# Point mutations in a minibinder against a DUF4920 domain-containing protein

The target was a DUF4920 domain-containing protein from Alteromonadales.

Target sequence: MPILNKNKRVLGALLTFASLSMSGVSHAETLHFGEALTHQPPVAVSAILASPEAYLDKTVTIEGTVVGVCSMRGCWADIASDARFQKLRLKVQDGDMVFPMHAKGRKAIATGKLYAVHLSQAQTQRYLAALAKRNGEDFDPKTVTEGMAIYQVEPVAVDILD

Starting binder sequence: NPEAERLLEEAFAAVDEGRLYRAVDRLLEIAPHVPNGPIKREIREIAFDIYEFVLLEGFSEENKEVIRQQIRRIRELLKQ

Computed backbone of the complex, before any changes:
Amino acid sequence: MPILNKNKRVLGALLTFASLSMSGVSHAETLHFGEALTHQPPVAVSAILASPEAYLDKTVTIEGTVVGVCSMRGCWADIASDARFQKLRLKVQDGDMVFPMHAKGRKAIATGKLYAVHLSQAQTQRYLAALAKRNGEDFDPKTVTEGMAIYQVEPVAVDILD
Amino acid sequence: NPEAERLLEEAFAAVDEGRLYRAVDRLLEIAPHVPNGPIKREIREIAFDIYEFVLLEGFSEENKEVIRQQIRRIRELLKQ
Repeated sequence: MPILNKNKRVLGALLTFASLSMSGVSHAETLHFGEALTHQPPVAVSAILASPEAYLDKTVTIEGTVVGVCSMRGCWADIASDARFQKLRLKVQDGDMVFPMHAKGRKAIATGKLYAVHLSQAQTQRYLAALAKRNGEDFDPKTVTEGMAIYQVEPVAVDILD
Repeated sequence: NPEAERLLEEAFAAVDEGRLYRAVDRLLEIAPHVPNGPIKREIREIAFDIYEFVLLEGFSEENKEVIRQQIRRIRELLKQ
């Protein structure tokens, strides 16, 4: 699910003045959720999304800028891909982690299992129609002929850095 | 705008009836009645976030209250 304008805004905000705070509060403290991270090298989000079946049900480590956090329960955080207009969601079950709103704009490293949420054709049609309405775009539901998968990571370890 | 307010009230009623997809359908139709600008964009975001929440988290009494809280955010935006 692309977040076109947010990626540009987040990147610009990270380059300005927060890093210059002389009070030592440019957000120096790392947030730790879940287990301690292992030293697995990160896999690019774009690589996962290009061949998700190769990573399905496997533990992956990913990294990237947090470009969204769930405002309802803090139960997910969206990690920007190295490729434009892509992101991969960290989705926590049952409130095991609660991501704070100030995680947005910070770098995250997360380890967890990739899984798929499979949508029927009807669910896909409704989902894409809702997304088009969110973006203020026209959408012809007759173009949807099949279901789709949404890929997410259920994390066991997340560090929010700065 | 009376049409936006009617859609909002229908969304609340649909949540109370457990008709969460109906509630979301009403919420997604609010933005066309709002002037262009940041309020309209935020309403679109909230409505979609509610839809995605219903799709992925399902139906429960706990989830209804979370959804009602987000609909109240839309109500406050419409007052601006």

All structures and binding effects described here were predicted by computation, and none was measured.

## 1. Phe53 to Glu

Mutating binder Phe53 to Glu was predicted to leave binding about the same, so the starting design was retained. From helix 3, the phenylalanine had rested against the target's loop residues Met72 and Arg73. Glutamate still contacted Met72 and formed a salt bridge with Arg73, which may have offset the loss of the ring.

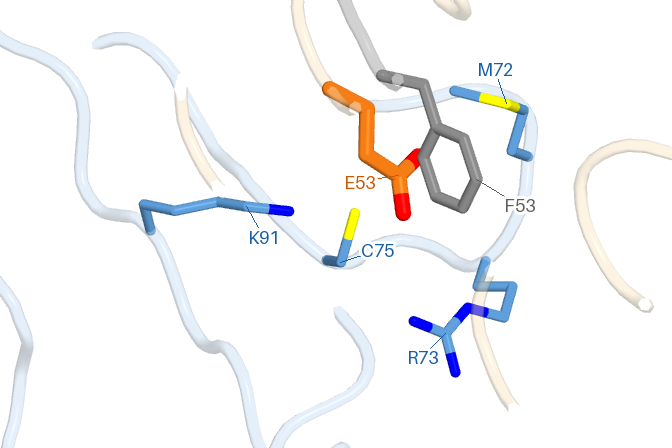
Phe53 (gray) to Glu (orange), with target Met72, Arg73, Cys75 and Lys91 in blue. In every panel, a dashed line is a polar contact in that particular model; some don't hold up in repeat predictions, and the text doesn't count them.

## 2. Glu52 to Arg

Glu52 to Arg, in binder helix 3, was strongly disfavored by the calculation. The glutamate had formed a salt bridge with target Arg89 and a hydrogen bond to target Tyr127, whereas the mutant could not be placed reliably on the target. Reversing the charge probably turned attraction to Arg89 into repulsion.

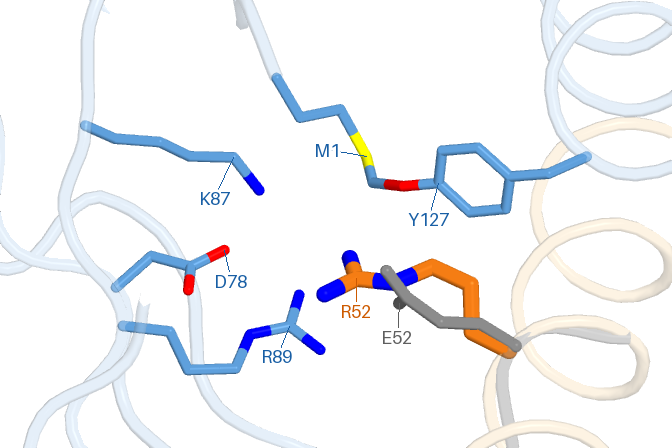
Glu52 to Arg, overlaid on the earlier pose, with target residues including Arg89 and Tyr127.

## 3. Ile50 to Leu

Changing Ile50 to Leu in binder helix 3 was predicted to impair binding. Both side chains contacted target Met72, but nearby, binder Tyr51 lost its packing and hydrogen bond with target Tyr127, while binder Glu52 gained packing there. The different branching of leucine may have shifted how the helix sat.

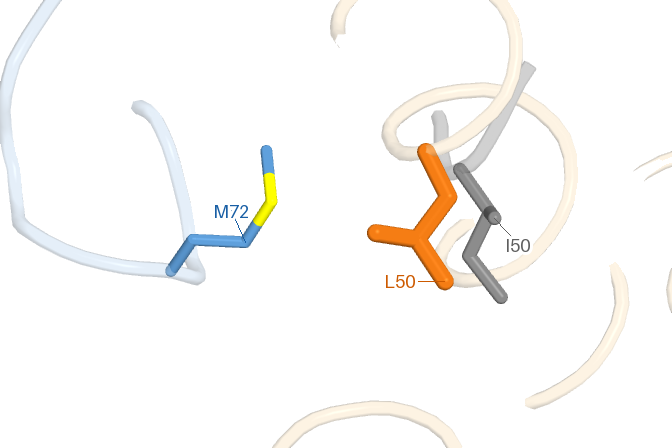
Ile50 to Leu beside target Met72.

## 4. Glu57 to Asn

The design carrying Glu57 to Asn in helix 3 was expected to be a weaker binder. Salt bridges with target Arg73 and Lys91 gave way to a hydrogen bond with Lys91 alone. A neutral amide probably suited these basic residues less well than a carboxylate.

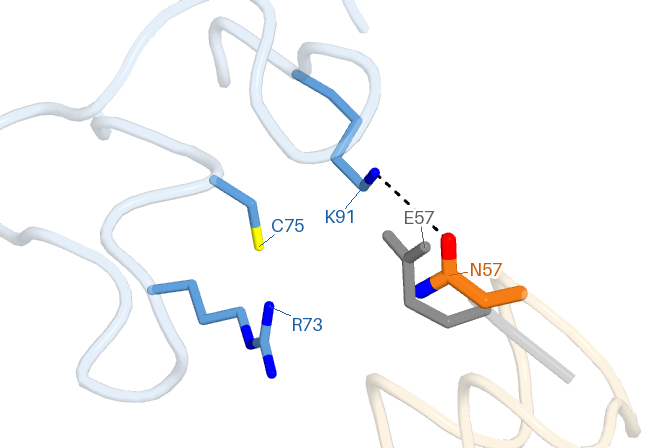
Glu57 to Asn with target Arg73, Cys75 and Lys91.

## 5. Leu55 to Gly

Leu55 to Gly, in binder helix 3, was predicted to diminish binding sharply. Leucine had nestled against target Leu119 and Tyr127, and no dependable bound structure emerged without it. Glycine offers no side chain to cover this hydrophobic patch and also tends to destabilize helices, so both effects may have contributed.

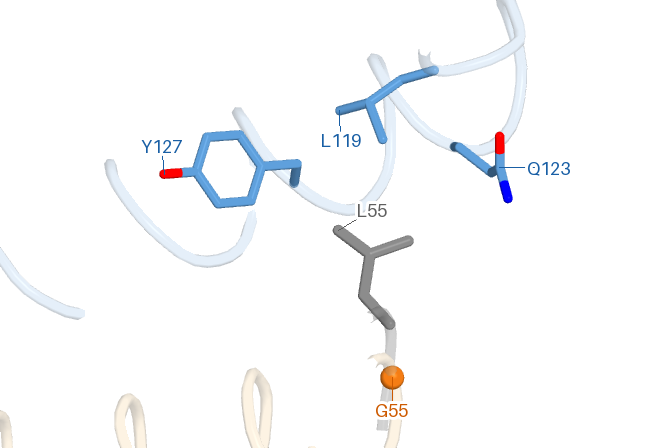
Leu55 to Gly with target Leu119, Gln123 and Tyr127.

## 6. Leu55 to Asn

Mutating binder Leu55 to Asn was expected to hurt greatly. The leucine's packing against target Leu119 and Tyr127 again gave way to an uncertain binding mode. Asparagine is close to leucine in size but is polar and a poor helix former. Together with glycine, it suggested a need for a hydrophobic, helix-favoring residue here.

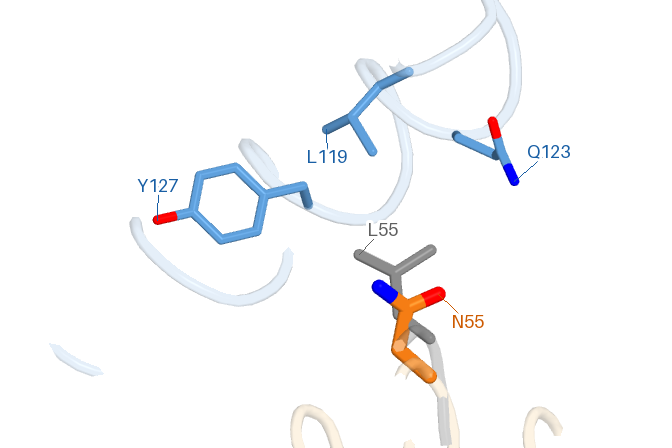
Leu55 to Asn with target Leu119, Gln123 and Tyr127.

## 7. Phe48 to Asp

Phe48 to Asp, in binder helix 3, was heavily disfavored by the calculation. The ring had lain across Tyr127, Ala130, Leu131 and Arg134 of a target helix, and the mutant yielded no trustworthy complex. A small, charged side chain probably could not cover this largely nonpolar surface, even with an arginine nearby.

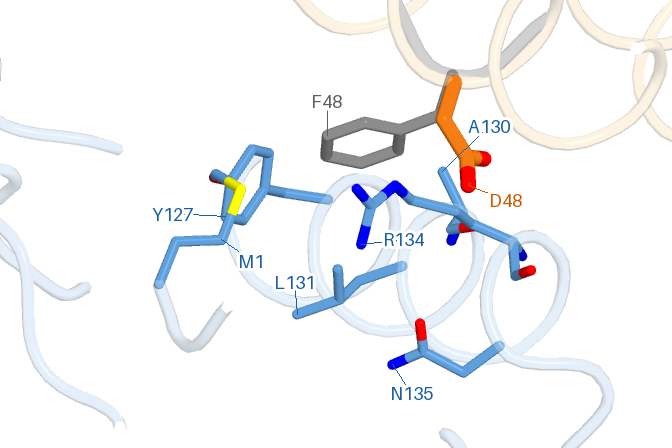
Phe48 to Asp, overlaid on the earlier pose, with target residues including Tyr127, Ala130, Leu131 and Arg134.

## 8. Tyr51 to Asp

Tyr51 to Asp, in binder helix 3, was predicted to improve binding, and this became the best design so far. Tyrosine had contacted target Arg126, Tyr127 and Ala130 and hydrogen-bonded to the Tyr127 backbone. Aspartate instead formed a salt bridge with Arg126, a charge pairing that plausibly outweighed the lost packing.

Other contacts shifted too. Binder Arg44 gained hydrogen bonds to the backbone of target Lys133 and Arg134, and binder Phe48 reached Lys133. Binder Leu28 lost its packing against target Ala130 and Lys133, and binder Glu29 lost its salt bridge with that lysine.

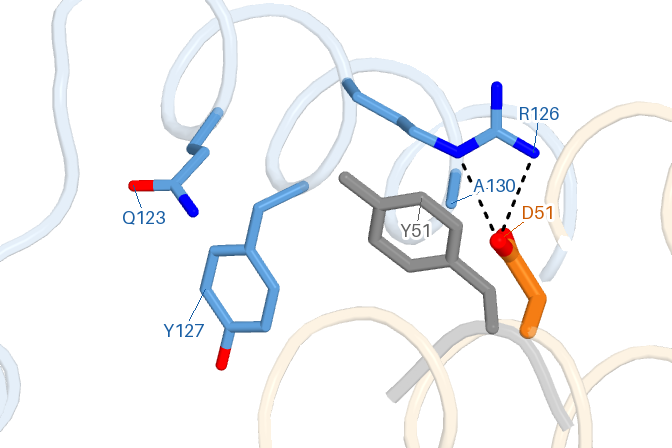
Tyr51 to Asp with target Gln123, Arg126, Tyr127 and Ala130.

## 9. Leu56 to Tyr

Added to the Asp51 design, Leu56 to Tyr in helix 3 was expected to hurt. Leucine had only grazed target Arg89, Leu119, Ile150 and Gln152, whereas tyrosine settled against target Val117 and Ile150. However, binder Asn63 lost its hydrogen bond to target Arg73, suggesting that accommodating the ring carried a cost elsewhere.

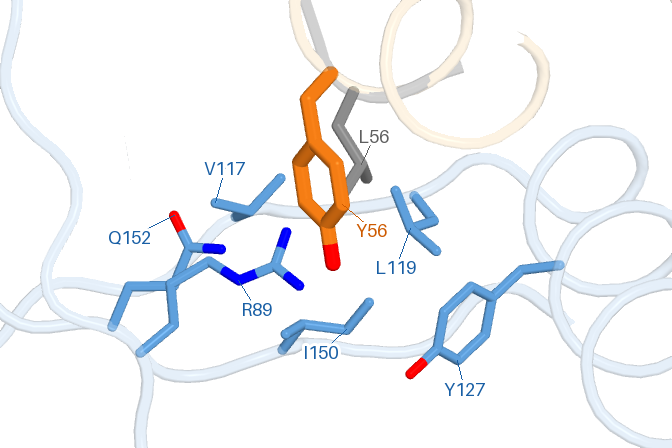
Leu56 to Tyr with target residues including Arg89, Val117, Leu119 and Ile150.

## 10. Glu57 to Asp

Changing binder Glu57 to Asp made little difference to predicted binding and was not kept. In the best design so far, Glu57 formed a salt bridge only with target Lys91, and aspartate preserved it. Alongside the asparagine result, this suggested that charge mattered more than length.

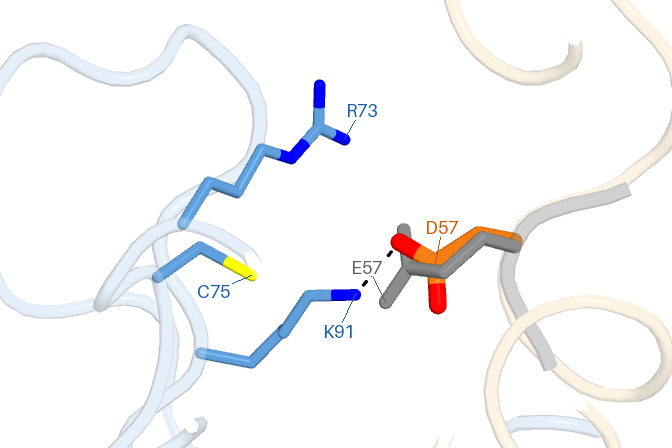
Glu57 to Asp with target Arg73, Cys75 and Lys91.

## 11. Ile50 to Arg

With Ile50 mutated to Arg, the design was expected to be a much weaker binder. Isoleucine had leaned on target Met72, but the mutant's position on the target was unresolved. A long, positive side chain was probably a poor substitute at this hydrophobic contact.

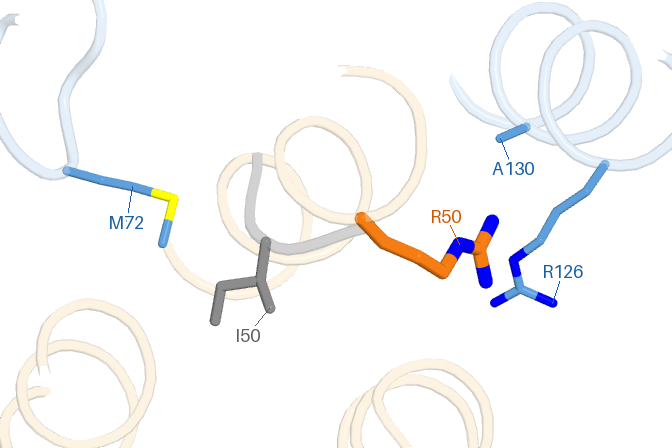
Ile50 to Arg, overlaid on the earlier pose, with target Met72, Arg126 and Ala130.

## 12. Leu56 to Lys

Mutating binder Leu56 to Lys was predicted to impair binding severely. Although leucine had made only glancing contacts, including one with target Arg89, no convincing complex was obtained with lysine. Repulsion from target Arg89 and Lys91 was a plausible cause.

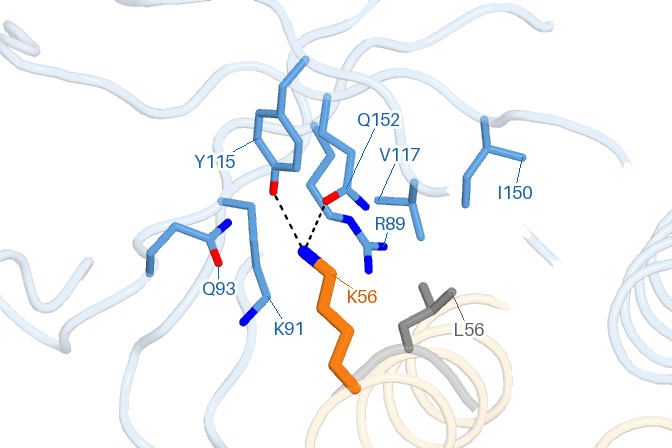
Leu56 to Lys with target residues including Arg89, Lys91, Val117 and Ile150.

## 13. Glu45 to Asp

Glu45 to Asp, in binder helix 3, was neither favored nor disfavored by the calculation and was not carried forward. Both acids formed a salt bridge with target Arg134, whose flexible side chain could presumably accommodate either length.

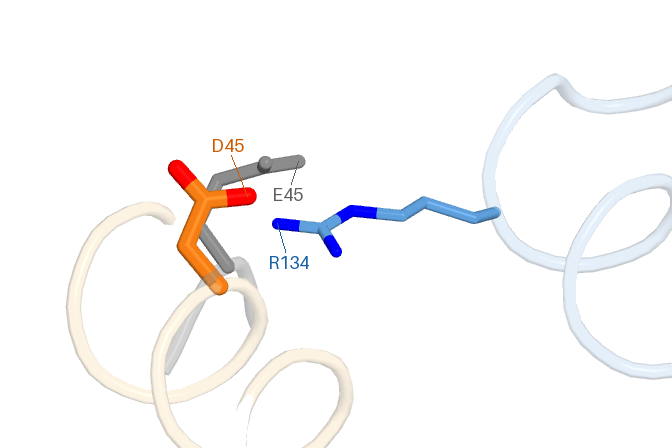
Glu45 to Asp beside target Arg134.

## 14. Ile50 to Phe

Changing binder Ile50 to Phe was predicted to diminish binding greatly. The ring only brushed target Met72, where isoleucine had packed, and binder Asn63 lost its hydrogen bond to target Arg73. With leucine and arginine also disfavored, the position appeared to depend on isoleucine's shape as well as its hydrophobicity.

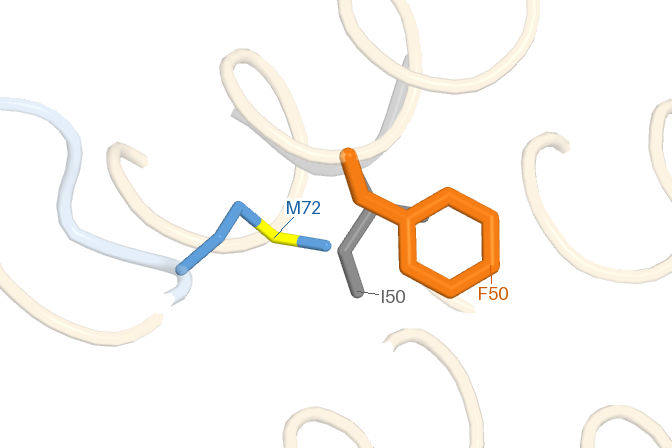
Ile50 to Phe beside target Met72.

## 15. Leu28 to Phe

Leu28 to Phe, in binder helix 2, was predicted to boost binding and joined Asp51 in the best design so far. Leucine had lacked a consistent target contact since the mutation at position 51. The larger ring apparently spanned the gap, packing against target Ala130 and Lys133.

The backbone of binder Tyr21 also gained a hydrogen bond to target Arg126, and binder Glu45 and Phe48 gained packing against target Arg134 and Tyr127, respectively. In exchange, binder Arg44 lost its hydrogen bonds to the target backbone, and Phe48 lost contact with target Lys133.

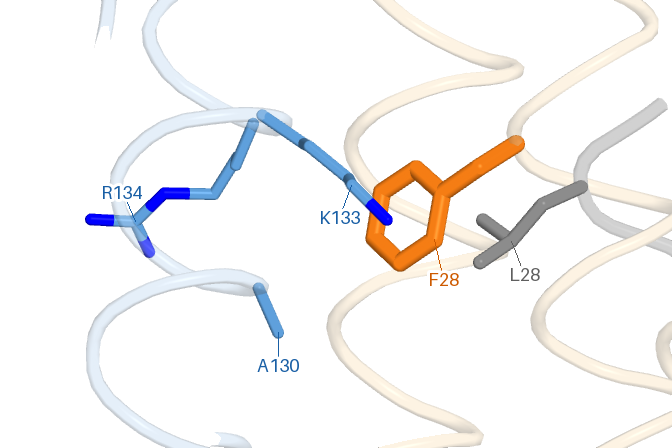
Leu28 to Phe with target Ala130, Lys133 and Arg134.

## 16. Asp49 to Glu

In the design carrying Phe28 and Asp51, Asp49 to Glu in helix 3 was disfavored by the calculation. Aspartate had lightly touched target Ser71 and Met72, and glutamate formed a hydrogen bond to Ser71. Binder Arg44 and Phe48 also gained contacts with target Lys133. However, binder Tyr21 lost its hydrogen bond to target Arg126, and binder Phe28 and Arg44 lost packing against target Ala130 and Arg134, respectively. These losses may have outweighed the gains.

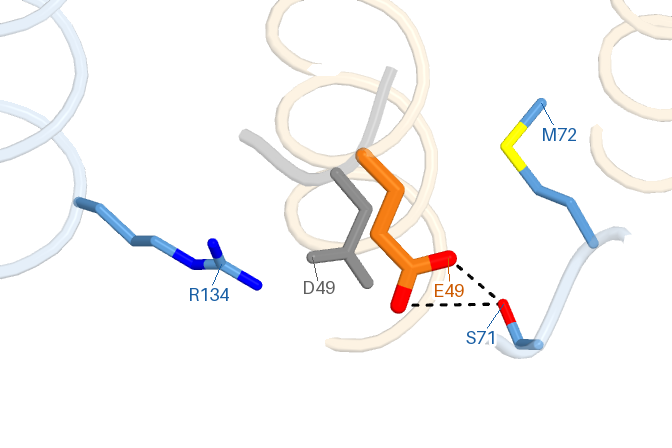
Asp49 to Glu with target Ser71, Met72 and Arg134.

## 17. Glu42 to Tyr

Glu42 to Tyr, in binder helix 3, was expected to hurt. Neither side chain consistently touched the target, so direct contacts did not explain the result. Elsewhere, binder Phe28 lost its packing and binder Tyr21 its hydrogen bond, while binder Arg44 and Phe48 engaged target Lys133 and binder Asp49 paired with target Arg134.

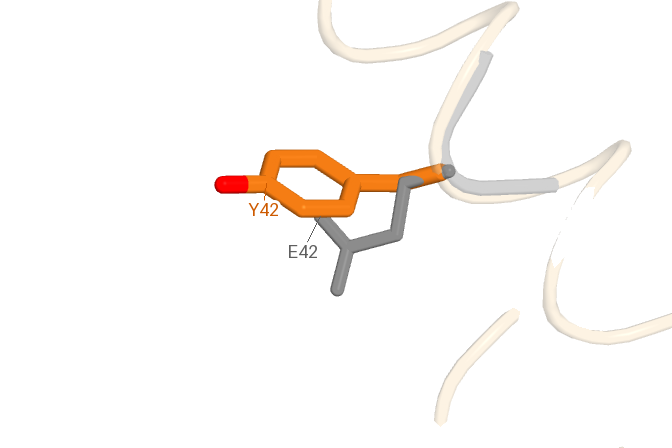
Glu42 to Tyr, with the earlier binder overlaid on the new pose and no target residue near enough to show.

## 18. Phe53 to Met

Mutating binder Phe53 to Met left predicted binding essentially unchanged, and phenylalanine was retained. Methionine kept the contact with target Met72 but not with target Arg73. The remaining contacts shifted just as they had with Glu42 to Tyr, suggesting that those shifts alone did not account for that earlier decline.

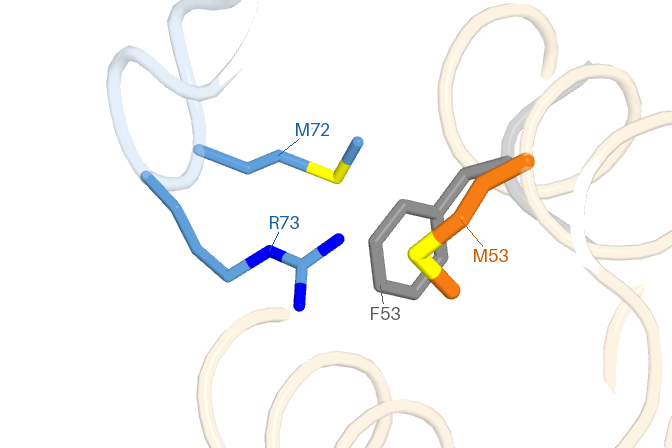
Phe53 to Met with target Met72 and Arg73.

## Final design and target preferences

The best design overall combined Tyr51 to Asp with Leu28 to Phe. It was expected to be a much stronger binder than the starting design, and its interface was modelled with confidence.

Final binder sequence: NPEAERLLEEAFAAVDEGRLYRAVDRLFEIAPHVPNGPIKREIREIAFDIDEFVLLEGFSEENKEVIRQQIRRIRELLKQ

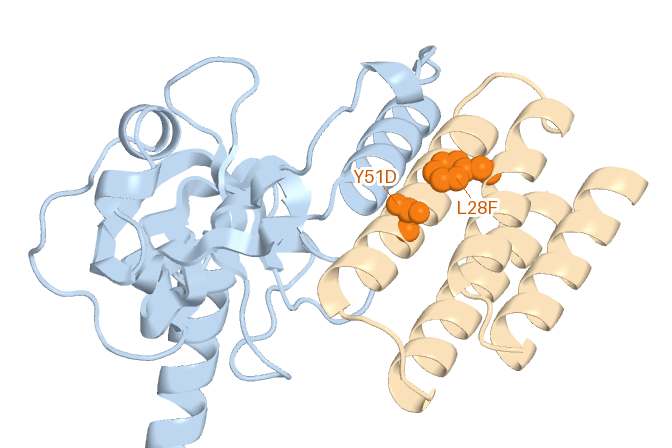
The final complex, with the target in pale blue, the binder in pale orange, and binder side chains Phe28 and Asp51 as orange spheres.

The predictions favored a hydrophobic center on the binder: Phe48 across the target helix, Leu55 against target Leu119 and Tyr127, and Phe28 reaching target Ala130 and Lys133. Around it, they favored acids facing the target's basic residues, with binder positions 51, 52 and 57 paired with target Arg126, Arg89 and Lys91, respectively. Either acid served at position 57, and at position 45 opposite target Arg134. Near target Met72, binder position 53 tolerated Phe, Met or Glu, whereas position 50 preferred Ile to every alternative tried.

The predictions argued against positive charge at binder positions 50, 52 and 56, small or polar replacements at 48 and 55, and a neutral amide at 57. They also disfavored Tyr at 42 or 56 and Glu at 49, even though the latter two added direct contacts with the target.